# Recognition of a Spirosoma YCII-related protein by a nanobody

The target was a YCII-related domain-containing protein from Spirosoma: MQYIIHAYDHTDPDALDRRMAARPAHFTYVSQLKEKGQFLLGGALLDPAGKMIGSMLMLNMETEDQLNEYLKNDPYIVQGVWDTIDVKPFRQANV

The starting binder was a nanobody (VHH): QVQLQESGGGLVEAGGSLRLSCLGSGLISNVYKMGWFRQAPGKEREFVASIKLYSNYTNYADSVKGRFTISRDNAKNTVYLQMSSLKPEDTAVYYCAGFLLNGLKVWGQGTQVTVSS

Computed backbone of the complex, before any changes:
Amino acid sequence: MQYIIHAYDHTDPDALDRRMAARPAHFTYVSQLKEKGQFLLGGALLDPAGKMIGSMLMLNMETEDQLNEYLKNDPYIVQGVWDTIDVKPFRQANV
Amino acid sequence: QVQLQESGGGLVEAGGSLRLSCLGSGLISNVYKMGWFRQAPGKEREFVASIKLYSNYTNYADSVKGRFTISRDNAKNTVYLQMSSLKPEDTAVYYCAGFLLNGLKVWGQGTQVTVSS
Repeated sequence: MQYIIHAYDHTDPDALDRRMAARPAHFTYVSQLKEKGQFLLGGALLDPAGKMIGSMLMLNMETEDQLNEYLKNDPYIVQGVWDTIDVKPFRQANV
Repeated sequence: QVQLQESGGGLVEAGGSLRLSCLGSGLISNVYKMGWFRQAPGKEREFVASIKLYSNYTNYADSVKGRFTISRDNAKNTVYLQMSSLKPEDTAVYYCAGFLLNGLKVWGQGTQVTVSS
């Protein structure tokens, strides 16, 4: 099952600094997911000025246990980068 | 479904302490964040504190930093708000909130905290 994640960072003055501090660990973790075929696509959500304010990820998980393992371990979750998280089952259009 | 039940409210003198509890039941595995909010008479509901359930990362409103502490006990499915150095301005109904991965929020019924001088 594919899943799409929309997550938004906190809005306090230190929010971007927390994202930048966690970003190397997040990239390492997501690269490991990519090797397992569990990460398909992702990136930063930007405001109109180009500031990073959130994330979008598209995951491929065979089981809910794999999704739950992701939610326990993503450095952006563990280190408090994301304030809100919305996860939806997703079917990519074949175009 | 997730259900939340608050307890521990009451009347306390200024400078005193209270501990609020929020017991979660149902499909609590879908909750990624728990929080406390409060609403004083004639005011809008305002954020007090939150805790991420996967990491123990905590966040506080400026007005309560250094006085309130949010914590959790996973074995009891319970989130706590330890309130210290209470002021009359802390008088409000305190609500527990759960934030679900599907974007929904759930609320408890609220517990009254009254701080007298």

The site on the target combined a stretch of strand, D83 to K88, with helical residues (R18, N68, L71, K72, I77, V78) and loop residues (H10, D12, G80, W82). The nanobody met it with all three of its binding loops, CDR1 to CDR3. Residues are numbered sequentially along each chain, without an antibody numbering scheme.

All structures and effects described here were computed, and none was measured. Each mutant was made from and compared with the baseline, the best design up to that point.

## 1. S55→F and N102→Y

In the binder's CDR2, S55 lay against target V78 and hydrogen-bonded to its backbone. In CDR3, N102 made a backbone hydrogen bond to target K88. With S55→F and N102→Y, the predicted hold on the target loosened greatly. The mutant could not be placed reliably. Either ring may have crowded its surroundings, but the two effects could not be separated.

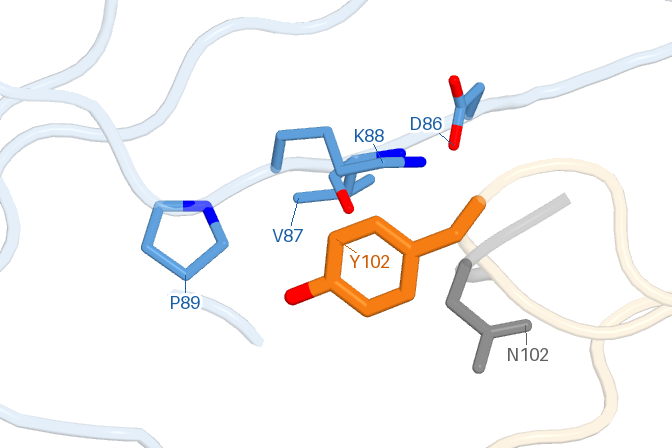
N102→Y overlaid on the earlier pose near target D86 to P89, with the old side chain gray, the new one orange and target residues blue. Each close-up shows one of several predicted models, with close polar atoms joined by dashes; the text follows the consensus of the predictions, so the two can differ.

## 2. K33→L

Binder K33, in CDR1, formed a salt bridge with target D83 and a hydrogen bond to its backbone. Predicted binding after K33→L was far worse than that of the baseline, and no dependable pose emerged. Leucine offers neither a charge nor a side-chain hydrogen-bond donor, so the acidic D83 probably lost an important partner.

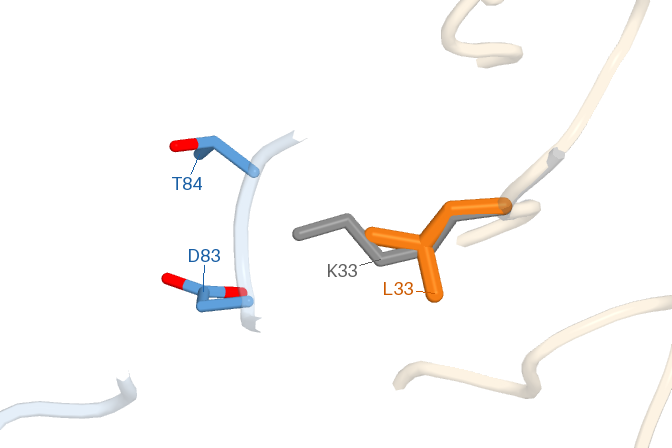
K33→L overlaid on the earlier pose, beside target D83 and T84.

## 3. Y32→R and G103→R

Binder Y32, in CDR1, rested on target T84 and I85 and hydrogen-bonded to the I85 backbone. G103, in CDR3, only grazed target D86. Together, Y32→R and G103→R sharply lowered predicted affinity, leaving the binding geometry uncertain. Any attraction between the new R103 and D86 was apparently insufficient to offset the cost of the pair.

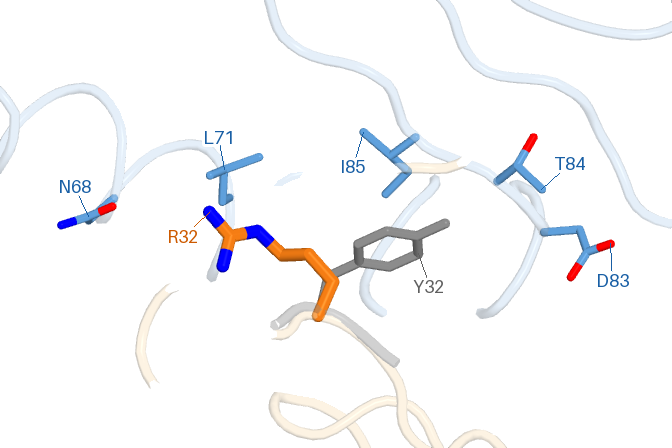
Y32→R overlaid on the earlier pose, among target N68, L71 and D83 to I85.

## 4. Y32→R

This mutant changed only Y32, the binder's contact with target T84 and I85. Computed affinity following Y32→R decreased steeply, again without a trustworthy pose. The edit was therefore damaging even with G103 intact. A flexible, charged side chain was probably a poor substitute for a flat ring lying against the strand.

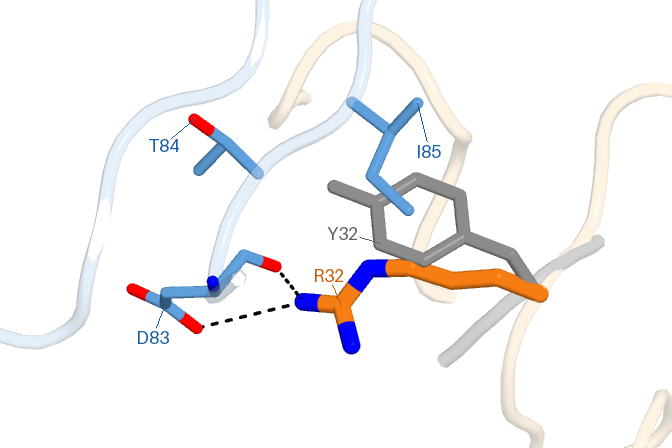
Y32→R beside target D83, T84 and I85.

## 5. Y32→N

Here a small amide replaced the binder tyrosine that covered target T84 and I85. With Y32→N, the modelled hold weakened greatly, and the nanobody found no well-defined position. Asparagine can form hydrogen bonds, but it was probably too short to reach the I85 backbone and too small to reproduce the packing.

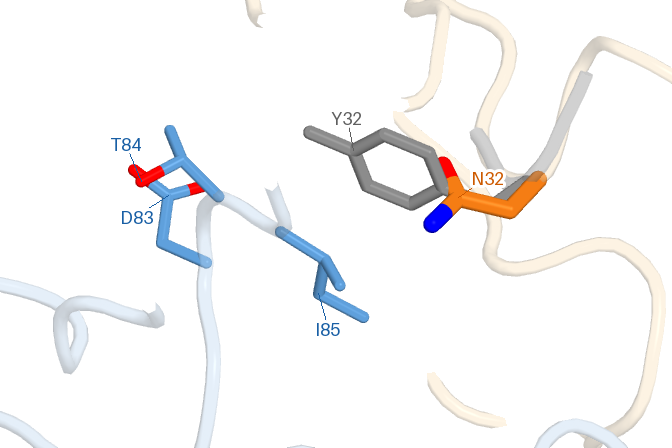
Y32→N overlaid on the earlier pose, next to target D83, T84 and I85.

## 6. S55→Y and G103→Y

Tyrosines replaced two small binder residues: S55, which touched target V78, and G103, at the fringe of D86. Predicted binding after S55→Y and G103→Y was worse than that of the baseline. No reliable arrangement was obtained. Added bulk was a plausible cause, although neither position could be blamed individually.

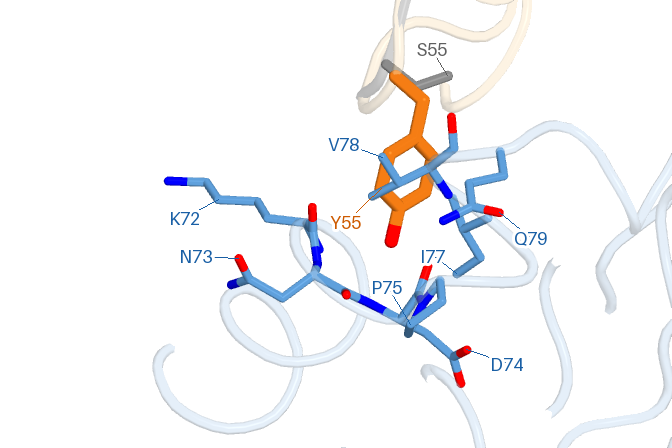
S55→Y overlaid on the earlier pose, near target K72 to P75 and I77 to Q79.

## 7. Y32→M and Y57→Q

Binder Y32 lay on the target strand, while Y57, in CDR2, hydrogen-bonded to target R18 and packed against R18, Q79 and G80. Relative to the baseline, Y32→M with Y57→Q greatly lowered expected affinity. The pose was left unresolved. Both edits exchanged a rigid ring for a flexible chain, and either may have sacrificed useful packing.

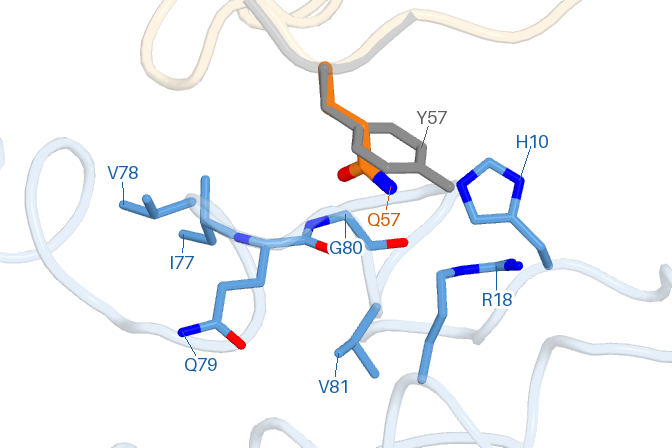
Y57→Q overlaid on the earlier pose, among target H10, R18 and I77 to V81.

## 8. I28→T and Y57→F

Binder I28, in CDR1, had no persistent contact with the target. Y57 touched target Q79 and G80 and was hydrogen-bonded to R18. Predicted affinity following I28→T and Y57→F increased, and both edits entered the baseline.

F57 packed against target H10, R18 and G80, and binder L101 gained contact with target I85. T28 still made no lasting contact. The hydrogen bond to R18 was thus dispensable in this mutant. The ring may have settled better without its hydroxyl, but an indirect contribution from T28 could not be excluded.

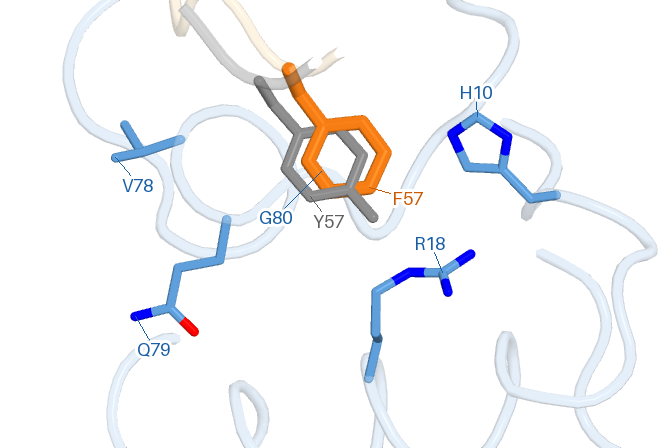
Y57→F with target H10, R18, V78, Q79 and G80.

## 9. K52→R

Binder K52, in CDR2, hydrogen-bonded to target H10 and the backbone of W82, and packed against D83. With K52→R, the predicted hold slackened severely, and no credible pose was found. Arginine preserved the positive charge, but its broad guanidinium group may have been harder to accommodate in this space.

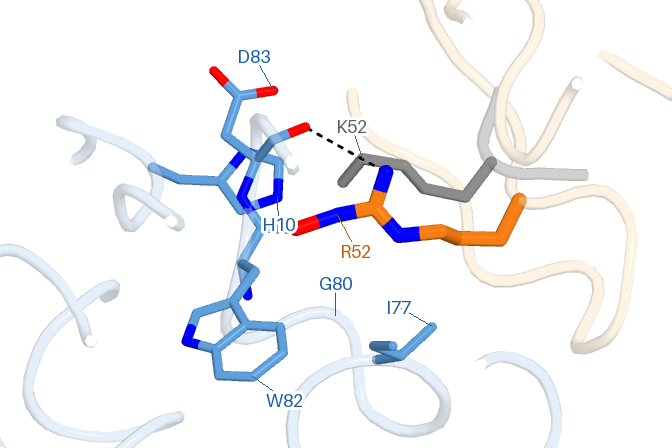
K52→R amid target H10, I77, G80, W82 and D83.

## 10. F57→D

The ring of binder F57 lay against target H10, R18 and G80. Modelled binding after F57→D was much worse than that of the baseline, with no settled placement. Although aspartate might in principle pair with R18, the result suggested that this patch needed a broad packing surface more than a complementary charge.

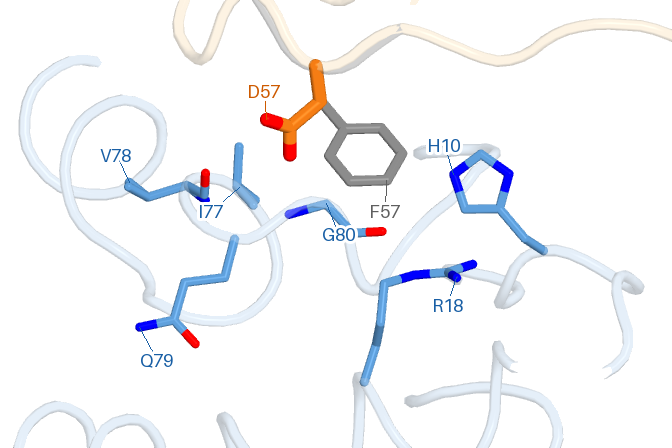
F57→D overlaid on the earlier pose, near target H10, R18 and I77 to G80.

## 11. Y32→F and S55→G

Binder Y32 packed on the target strand and bonded to the I85 backbone, while S55 rested against target V78. The combination of Y32→F and S55→G lowered predicted affinity by a large margin and gave no secure pose. Phenylalanine lacks the hydroxyl that presumably made the bond to I85, but glycine could also have loosened CDR2. The cost of each remained unknown.

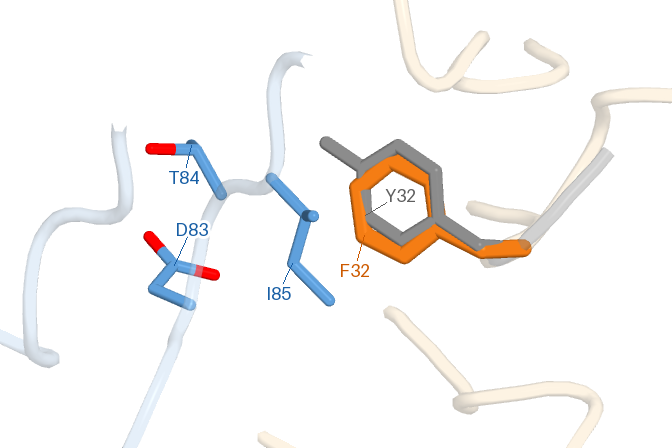
Y32→F overlaid on the earlier pose, against target D83, T84 and I85.

## 12. K52→M

The edit removed the charge of binder K52, which touched target D83 and was hydrogen-bonded to H10 and the W82 backbone. Computed affinity following K52→M increased greatly, and this mutant became the baseline.

M52 only brushed target I77, W82, D83 and I85, while binder S55 gained a hydrogen bond to the I77 backbone. These modest contacts did not fully explain the gain. A charged group must shed water to enter a partly nonpolar space, and the lysine's hydrogen bonds may not have repaid that cost. Methionine offered similar length without the penalty.

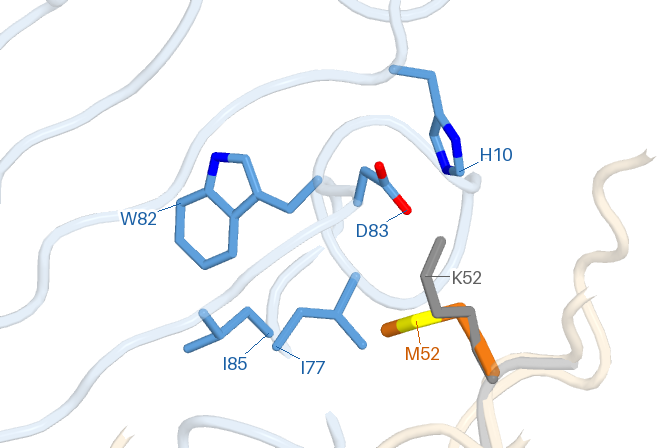
K52→M surrounded by target H10, I77, W82, D83 and I85.

## 13. Y32→H

A smaller, more polar ring replaced binder Y32, which still packed on target T84 and I85 and bonded to the I85 backbone. With Y32→H, the expected hold loosened greatly. H32 kept contact with I85 but lost both the T84 packing and the hydrogen bond, and binder N59 no longer packed on target H10. An aromatic ring alone seemed insufficient without the reach of tyrosine.

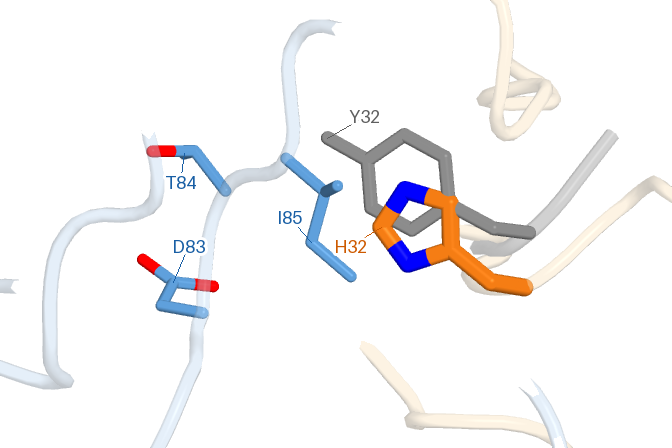
Y32→H alongside target D83, T84 and I85.

## 14. F57→R and F99→Y

Binder F57 covered target H10, R18 and G80, whereas F99, in CDR3, had no consistent target contact. Predicted binding after F57→R and F99→Y fell far below that of the baseline, and the pose was indeterminate. Losing the ring and bringing a positive charge near R18 offered a likely explanation, although F99→Y was never tested alone.

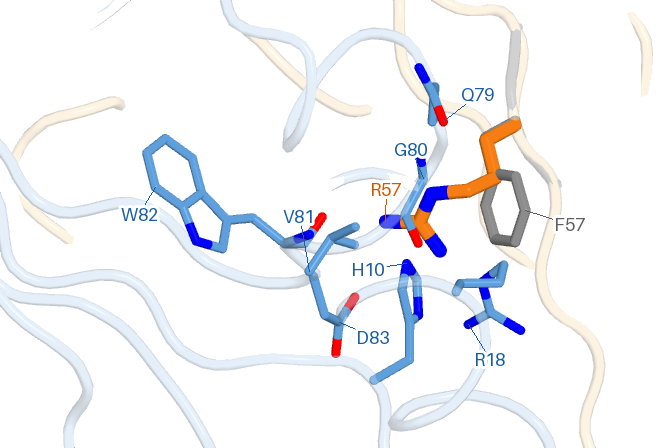
F57→R overlaid on the earlier pose, near target H10, R18 and Q79 to D83.

## 15. Y54→V

Binder Y54, in CDR2, packed against the target's helical residues L71, K72 and I77. Against the baseline, Y54→V greatly raised predicted affinity, and the edit was carried forward.

V54 packed on target I77 and V78. Binder M52 now packed on D83, and N59 exchanged its packing on H10 for a hydrogen bond. S55 lost its bond to I77 and its contact with V78. The compact, branched valine probably matched the aliphatic patch better and allowed CDR2 to reseat.

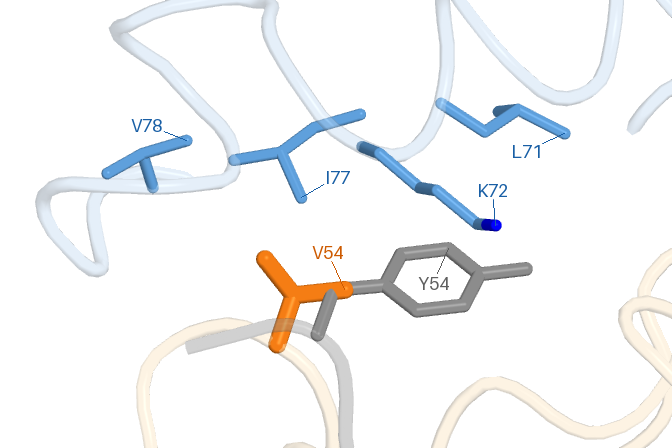
Y54→V facing target L71, K72, I77 and V78.

## 16. M52→R

Binder M52 now lay against target D83. Modelled affinity following M52→R decreased sharply, and the complex had no convincing geometry. Arginine had thus fared poorly here in two different backgrounds, despite the nearby aspartate. This supported the inference that the space disfavored a bulky, charged group.

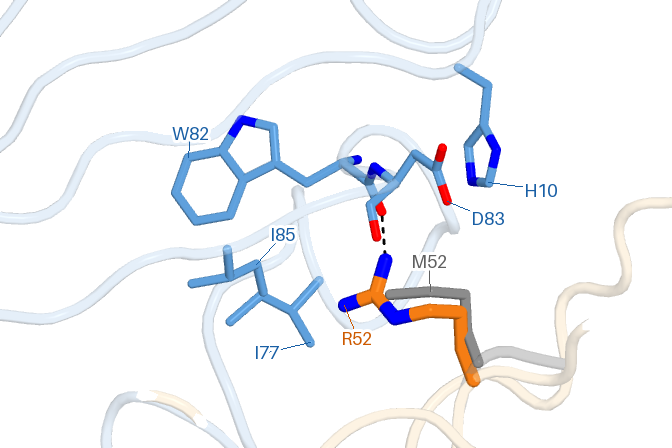
M52→R among target H10, I77, W82, D83 and I85.

## 17. Y32→G

This edit removed the entire side chain of binder Y32 from its place on target T84 and I85. With Y32→G, the predicted hold became far weaker, and no reliable pose remained. Glycine presumably forfeited both the packing and the bond to the I85 backbone, and may also have made CDR1 more flexible.

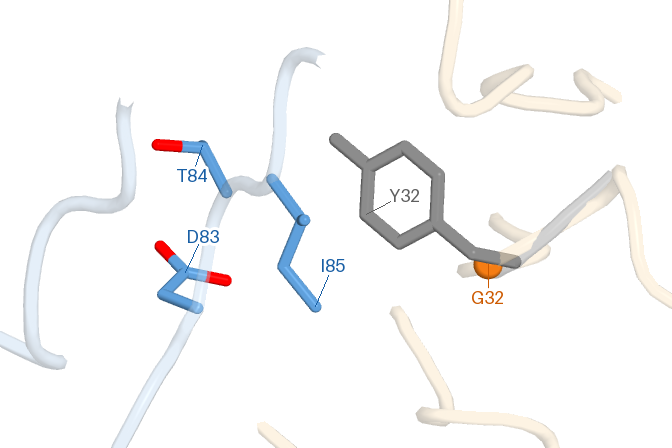
Y32→G beside target D83, T84 and I85.

## The best design and what the target favored

The best design was mutant 15, which carried I28→T, K52→M, Y54→V and Y57→F. It had a confidently modelled interface and was predicted to bind far better than the starting nanobody.

Its sequence was: QVQLQESGGGLVEAGGSLRLSCLGSGLTSNVYKMGWFRQAPGKEREFVASIMLVSNFTNYADSVKGRFTISRDNAKNTVYLQMSSLKPEDTAVYYCAGFLLNGLKVWGQGTQVTVSS

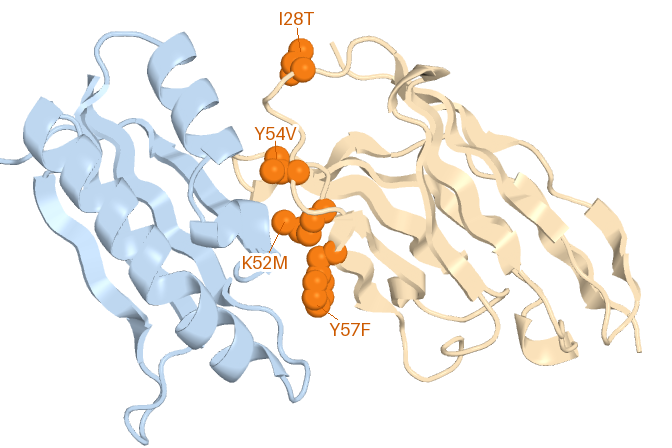
The whole final complex, with the target pale blue, the binder pale orange and side chains that differ from the start as orange spheres.

Along the target strand, the predictions favored keeping the original partners. Binder Y32 supplied packing on T84 and I85 and a bond to the I85 backbone, and K33 supplied a positive charge for D83. Binder L101 packed on I85 and V87 and paired backbone to backbone with V87, while N102 made a backbone bond to K88. Binder S29 and N59 hydrogen-bonded to target N68 and H10, respectively. The individual importance of S29, N59, L101 and N102 was not established.

In CDR2, the predictions favored nonpolar side chains of suitable size: a slender methionine at 52 against target D83, a compact valine at 54 against I77 and V78, and an aromatic ring at 57 against H10 and R18.

They argued against replacing binder Y32, removing the charge at 33, or placing a charge at 52 or 57. Large residues at 55, 102 and 103 also accompanied predicted losses, though only in paired edits. Overall, the models favored preserving the polar contacts to the strand and fitting the neighboring surface with uncharged side chains.